User: The target is a thioredoxin-dependent peroxiredoxin from Deinococcus.

Target sequence: MPLHTGDRVPDFTAQQDSGRPYAPAPGRWRVLFFFPKTATTHCQLQARRYQALAAEFQAHGVDIVGVNGDPKQEQARFRELCKLDYPLLDDRKQEITTLFGVLDDPWPDEEVRRPRRETFLVAPDGIITDHWTEVNPGQDAETVLARVRERMEAELQV

Starting minibinder: SLEGVMGSMDPTQLDFVQVLLDQAAEAQRRLDADPRAAEELRSWIRDALQPIEPEALAGAGFTPEQQRAVRAEFGGIFQKLLERAERLRAAARQ

Here is the predicted structure of the unmutated complex.
Amino acid sequence: MPLHTGDRVPDFTAQQDSGRPYAPAPGRWRVLFFFPKTATTHCQLQARRYQALAAEFQAHGVDIVGVNGDPKQEQARFRELCKLDYPLLDDRKQEITTLFGVLDDPWPDEEVRRPRRETFLVAPDGIITDHWTEVNPGQDAETVLARVRERMEAELQV
Amino acid sequence: SLEGVMGSMDPTQLDFVQVLLDQAAEAQRRLDADPRAAEELRSWIRDALQPIEPEALAGAGFTPEQQRAVRAEFGGIFQKLLERAERLRAAARQ
Repeated sequence: MPLHTGDRVPDFTAQQDSGRPYAPAPGRWRVLFFFPKTATTHCQLQARRYQALAAEFQAHGVDIVGVNGDPKQEQARFRELCKLDYPLLDDRKQEITTLFGVLDDPWPDEEVRRPRRETFLVAPDGIITDHWTEVNPGQDAETVLARVRERMEAELQV
Repeated sequence: SLEGVMGSMDPTQLDFVQVLLDQAAEAQRRLDADPRAAEELRSWIRDALQPIEPEALAGAGFTPEQQRAVRAEFGGIFQKLLERAERLRAAARQ
């Protein structure tokens, strides 16, 4: 069953592209952005925009996490080319992509299925508070950050 | 020129240009380091030409003037890299 806004993200095990384990940091929000293919200009742009805004996300208690099923070597090259500091989850088995329900139909001339470009904002208690299904790679990070700011401002008004 | 229009670009557009610069530099480095990379890089370099097509640049919010500058700068760079990769691939097959 695909996950929707309001759902709790089930516990899952994950490793980063380095092979190190991934676990969400206690008390922090997460933005999980799924992207289909590391080599493309649009995925590199999306990842760089998140990196460019990473300090802003951190200031609001939000960790950035990328999810992709390409082989570890391609993800490591992607990280180095884009100079990324946030985790990239190793989803080569597509277990995370399937859990979130964002596995795409097969691309033409490719047997490997890929995640759709979708982004989830997850509260510290594991609840999905926002979900974007038609993500513009050049605007994703800014769109999510604006939503984070709105949420943080609303919390102060109570 | 590209430099002439970069002052009118927003940060996302500037990052797009930087991605293109870094992709070109990475392809160059890999071809310099190992000519056998030409086989793998040929399709990768060809795919890099798609994001600078006029429709793709318009979809990324570039004005017609910005589109012309980006295409003039990177079209030649990627075409030369593609030709180099093709030559290296052909030489390796002999």

Advisor: Every structure and every verdict on binding here comes from prediction, not measurement.

User: True or false: D15L with V19L strengthens predicted binding.

Advisor: False; predicted binding gets much weaker. On the binder's second helix, Asp15 forms a salt bridge with target Arg49, while Val19 rests against target Thr41, Gln44 and Arg48. The mutant has no reliable pose. Losing the charge and enlarging the valine could each contribute.

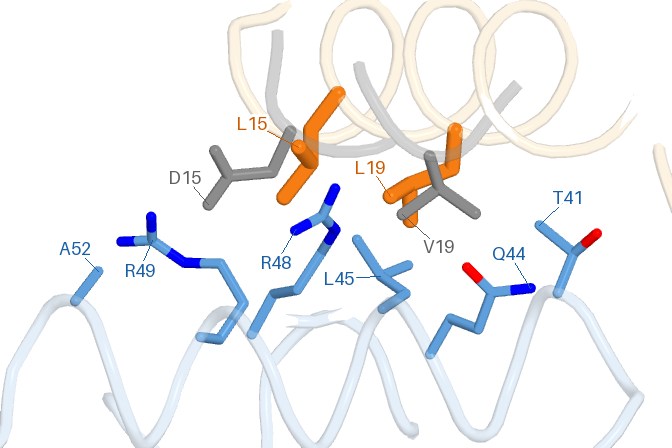
D15L and V19L near target Thr41, Gln44, Arg48 and Arg49, with old side chains gray, new ones orange and target residues blue. Dashes in these pictures mark polar contacts in a single prediction; the text goes by what most predictions agree on, which may be fewer bonds.

User: Does Q23D with P51I weaken or strengthen the modelled grip?

Advisor: It greatly weakens the modelled grip. Binder Gln23, on the second helix, hydrogen-bonds to target Thr41, and binder Pro51, on the third, lies against that same threonine. The mutant cannot be placed with confidence, and either edit might disturb this spot.

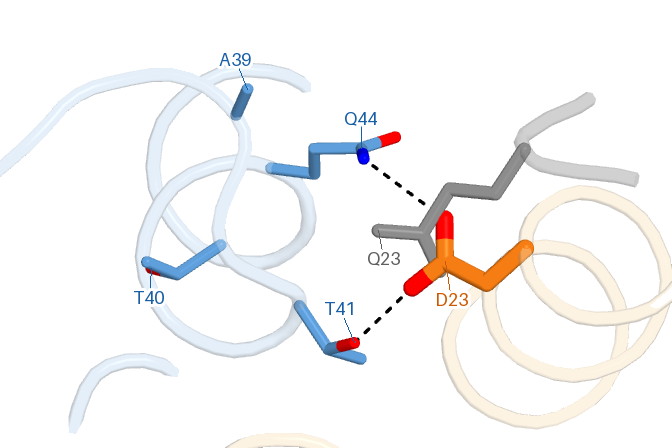
Q23D beside target Ala39, Thr40, Thr41 and Gln44.

User: Is the F16Y mutant predicted to bind less well than the best design so far?

Advisor: Yes, it is predicted to bind less well. Phe16, on the binder's second helix, touches target Thr41 and Leu45, whereas tyrosine keeps only Leu45. The added hydroxyl may fit poorly there.

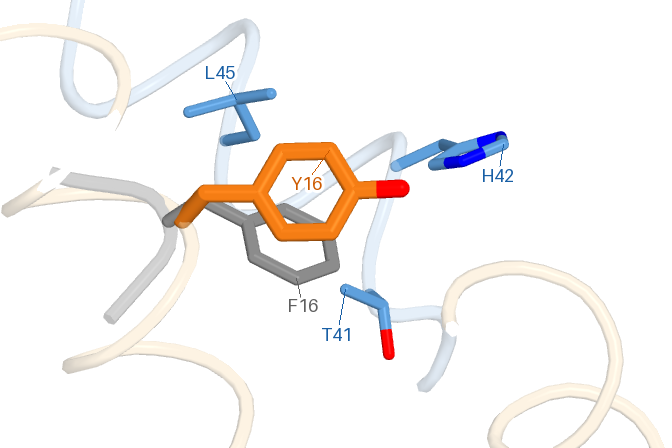
F16Y beside target Thr41, His42 and Leu45.

User: Would F16W hurt the binder's grip?

Advisor: Yes, expected binding falls sharply. The phenylalanine's contacts with target Thr41 and Leu45 give way to an uncertain pose. Together with the tyrosine result, this suggests little room beyond a plain phenyl ring.

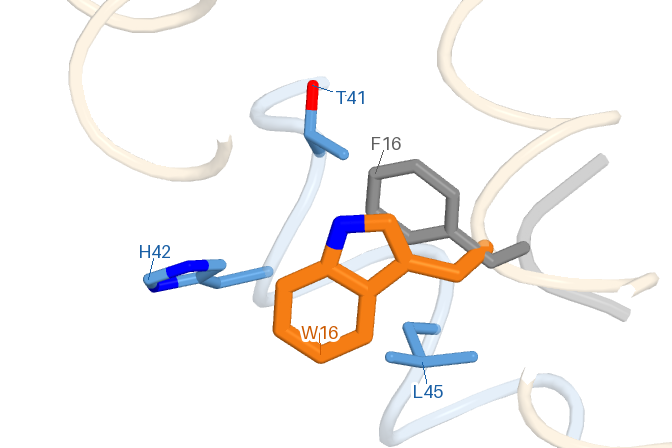
F16W beside target Thr41, His42 and Leu45.

User: True or false: R30W strengthens predicted binding.

Advisor: False; predicted binding is far weaker, with no dependable placement. Arg30, on the binder's second helix, lies close to target Arg77. Removing one of two neighboring positive charges should ease repulsion, so the contacts do not explain the loss.

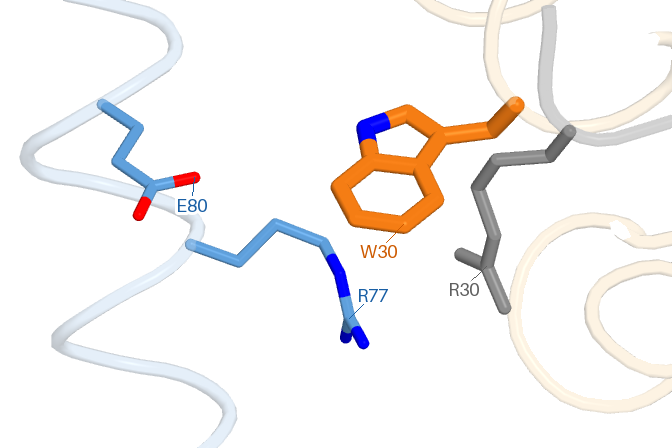
R30W near target Arg77 and Glu80.

User: Does S43F weaken or strengthen the grip?

Advisor: It weakens the computed grip severely. Ser43, on the binder's third helix, has no consistent target contact, and the mutant's pose is unclear. A bulky ring may not fit where the small serine does.

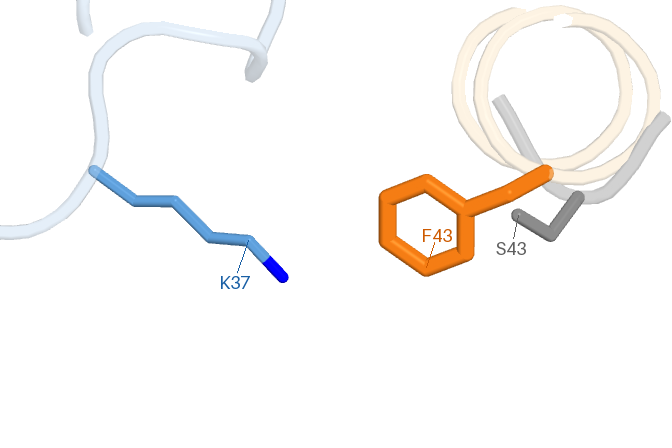
S43F near target Lys37, with the mutant overlaid on the earlier design's pose.

User: Does the mutant with D15S and V19I bind less well than the best design so far?

Advisor: Yes, less well in the prediction, and its pose is uncertain. Serine cannot reproduce the salt bridge from binder Asp15 to target Arg49, and isoleucine adds bulk where binder Val19 meets target Thr41, Gln44 and Arg48. Either could be responsible.

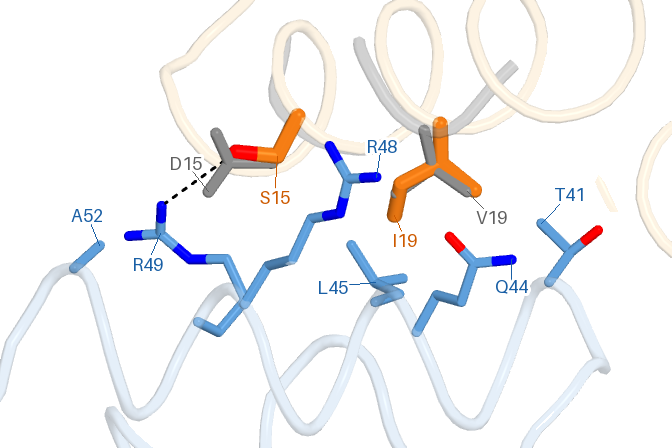
D15S and V19I near target Thr41, Gln44, Arg48 and Arg49.

User: Would W44P with K80R hurt the grip?

Advisor: No, predicted binding improves greatly, and both edits carry forward. On the binder's third helix, Pro44 touches target Ala39 just as Trp44 does. At binder position 80, on the fifth helix, neither lysine nor arginine keeps in contact with the target. Shedding the large ring might let the binder seat better, but these contacts do not explain the gain, and neither edit is tested alone.

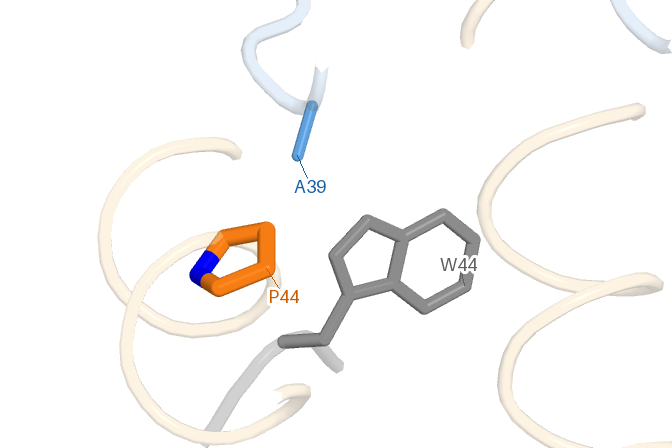
W44P beside target Ala39.

User: True or false: adding Q23H and R30Y strengthens predicted binding.

Advisor: False; predicted binding drops steeply. In the best design so far, binder Gln23 hydrogen-bonds to target Thr41 and the backbone of target Ala39, while binder Arg30 leans against target Arg77. The mutant has no trustworthy pose. Histidine may miss the bonds that the flexible amide makes, though the tyrosine could matter as much.

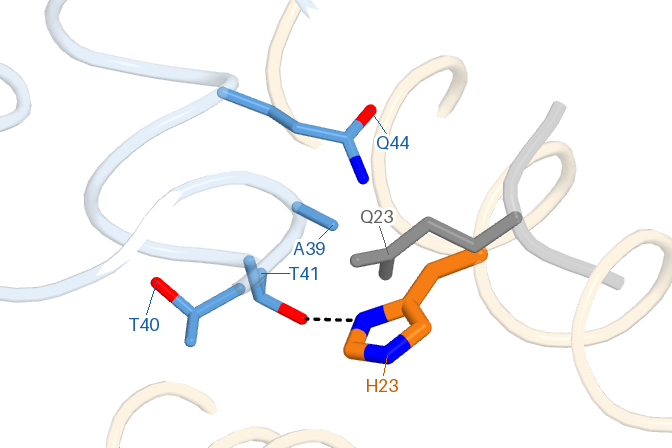
Q23H beside target Ala39, Thr40, Thr41 and Gln44.

User: Does L20Y weaken or strengthen the grip?

Advisor: It weakens the modelled grip a great deal. Leu20, on the binder's second helix, only grazes target Thr41, and with tyrosine the binder's placement becomes doubtful. The larger, more polar side chain may disrupt nearby packing.

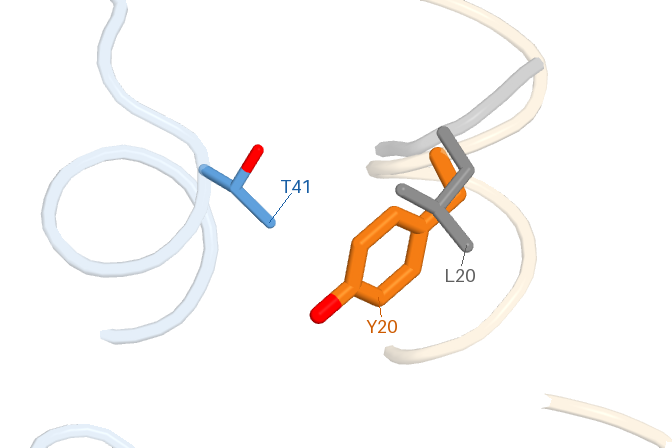
L20Y near target Thr41.

User: Does the P11I mutant bind less well than the best design so far?

Advisor: Yes, it is expected to bind less well. At this position on the binder's second helix, proline and isoleucine both just brush target Arg49, so the contacts leave the decline unexplained.

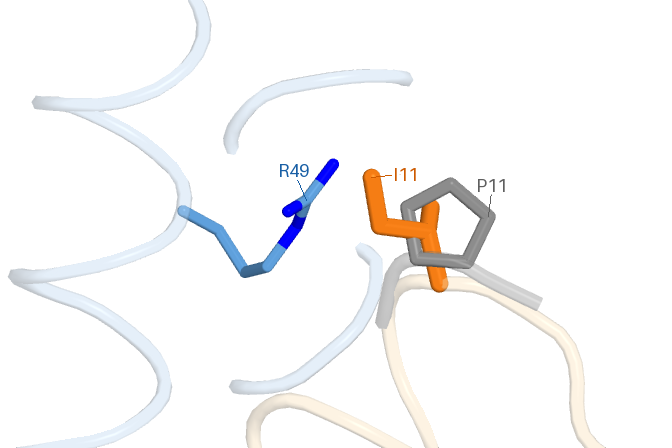
P11I near target Arg49.

User: Would R30E hurt the grip?

Advisor: Yes, computed binding becomes far weaker. Binder Arg30 lies against target Arg77, so glutamate could in principle form a salt bridge, yet no convincing pose emerges. Since tryptophan also fares badly, arginine seems to supply something that simple charge matching misses.

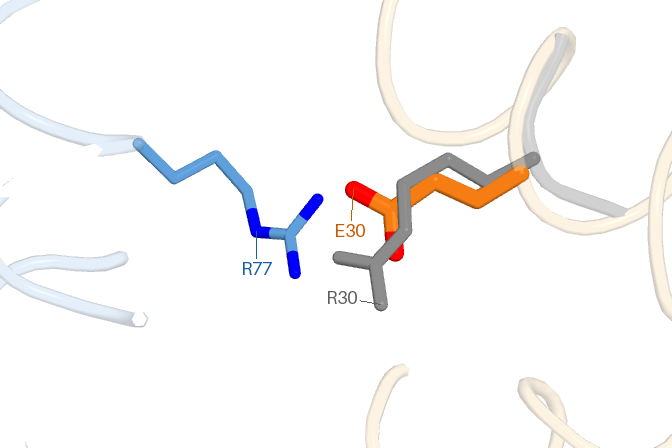
R30E near target Arg77, with the mutant overlaid on the earlier design's pose.

User: True or false: A60L strengthens predicted binding.

Advisor: True, predicted binding improves, and the edit is kept. Ala60, on the binder's fourth helix, makes no lasting target contact, but leucine reaches target Leu45, probably burying more nonpolar surface. Binder Thr12 also gains contact with that target leucine and a hydrogen bond to the backbone of target Gly138, while binder Val19 loses touch with target Leu45.

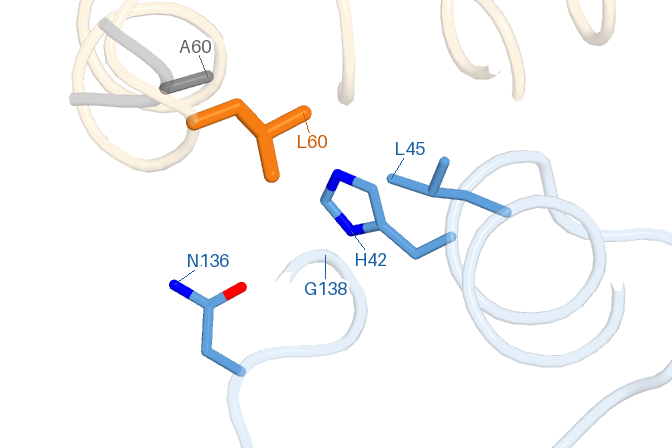
A60L among target His42, Leu45, Asn136 and Gly138.

User: Does D22E with E26R weaken or strengthen the grip?

Advisor: It weakens the predicted grip drastically. On the binder's second helix, Asp22 forms a salt bridge with target Arg48 and touches target Leu81, while Glu26 pairs with target Arg77. The mutant's pose is unresolved. Reversing a charge beside target Arg77 could cause repulsion, and the longer acid could misalign the other bridge, but the effects cannot be separated.

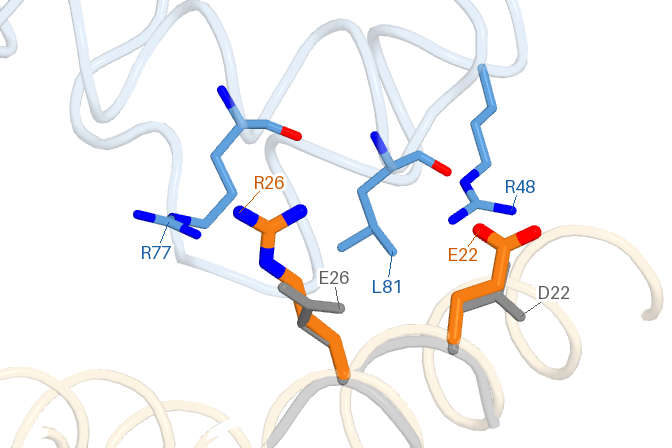
D22E and E26R near target Arg48, Arg77 and Leu81, with the mutant overlaid on the earlier design's pose.

User: Does the P51A mutant bind less well than the best design so far?

Advisor: No, it is predicted to bind better, and the edit stays. Binder Pro51 touches target Thr41 and His42, while alanine retains only Thr41. Nearby, binder Ser43 gains a hydrogen bond to target Lys37. Binder Asp47 trades its salt bridge with that lysine for contact with target Thr40 and a hydrogen bond to the backbone of target Thr41. Removing this proline may let the third helix settle differently against the target.

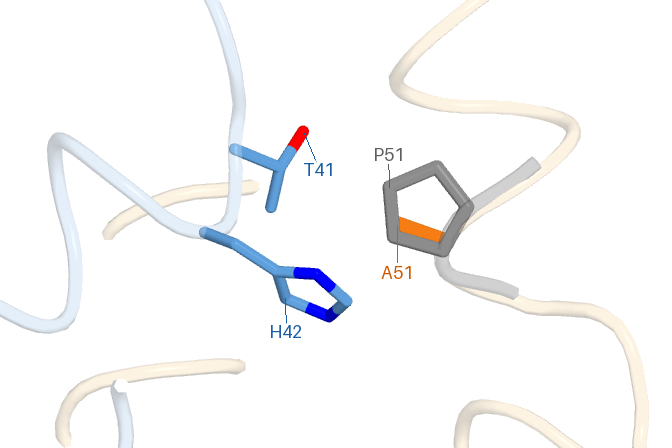
P51A beside target Thr41 and His42.

User: Which design ranks highest overall?

Advisor: The one carrying W44P, P51A, A60L and K80R. It is predicted to bind far better than the start, with a confidently modelled interface.

Its sequence: SLEGVMGSMDPTQLDFVQVLLDQAAEAQRRLDADPRAAEELRSPIRDALQAIEPEALAGLGFTPEQQRAVRAEFGGIFQRLLERAERLRAAARQ

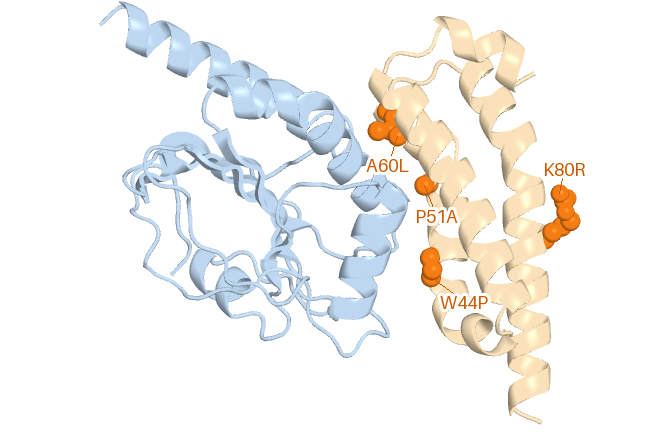
The whole final complex, with the target pale blue, the binder pale orange and side chains that differ from the start as orange spheres.

User: What does this target want from a binder?

Advisor: The predictions favor acids facing the target's arginines: binder Asp15 with Arg49, Asp22 with Arg48, and possibly Glu26 with Arg77, though all three are changed only in paired edits. Around target Thr41 and Leu45, they favor well-fitted nonpolar side chains, supplied by binder Phe16, Val19 and Leu60.

Hydrogen bonds complete the modelled interface: binder Thr12 to target Arg49 and Gly138, binder Gln23 and Asp47 to target Thr41, binder Ser43 to target Lys37, and the backbone of binder Gly59 to target Asn136. In the binder, alanine is preferred to proline at 51, and Pro44 with Arg80 is favored as a pair.

The predictions argue against larger rings at binder position 16, bulky aromatics at 20 or 43, isoleucine at 11, and replacing binder Arg30 merely because it faces another arginine.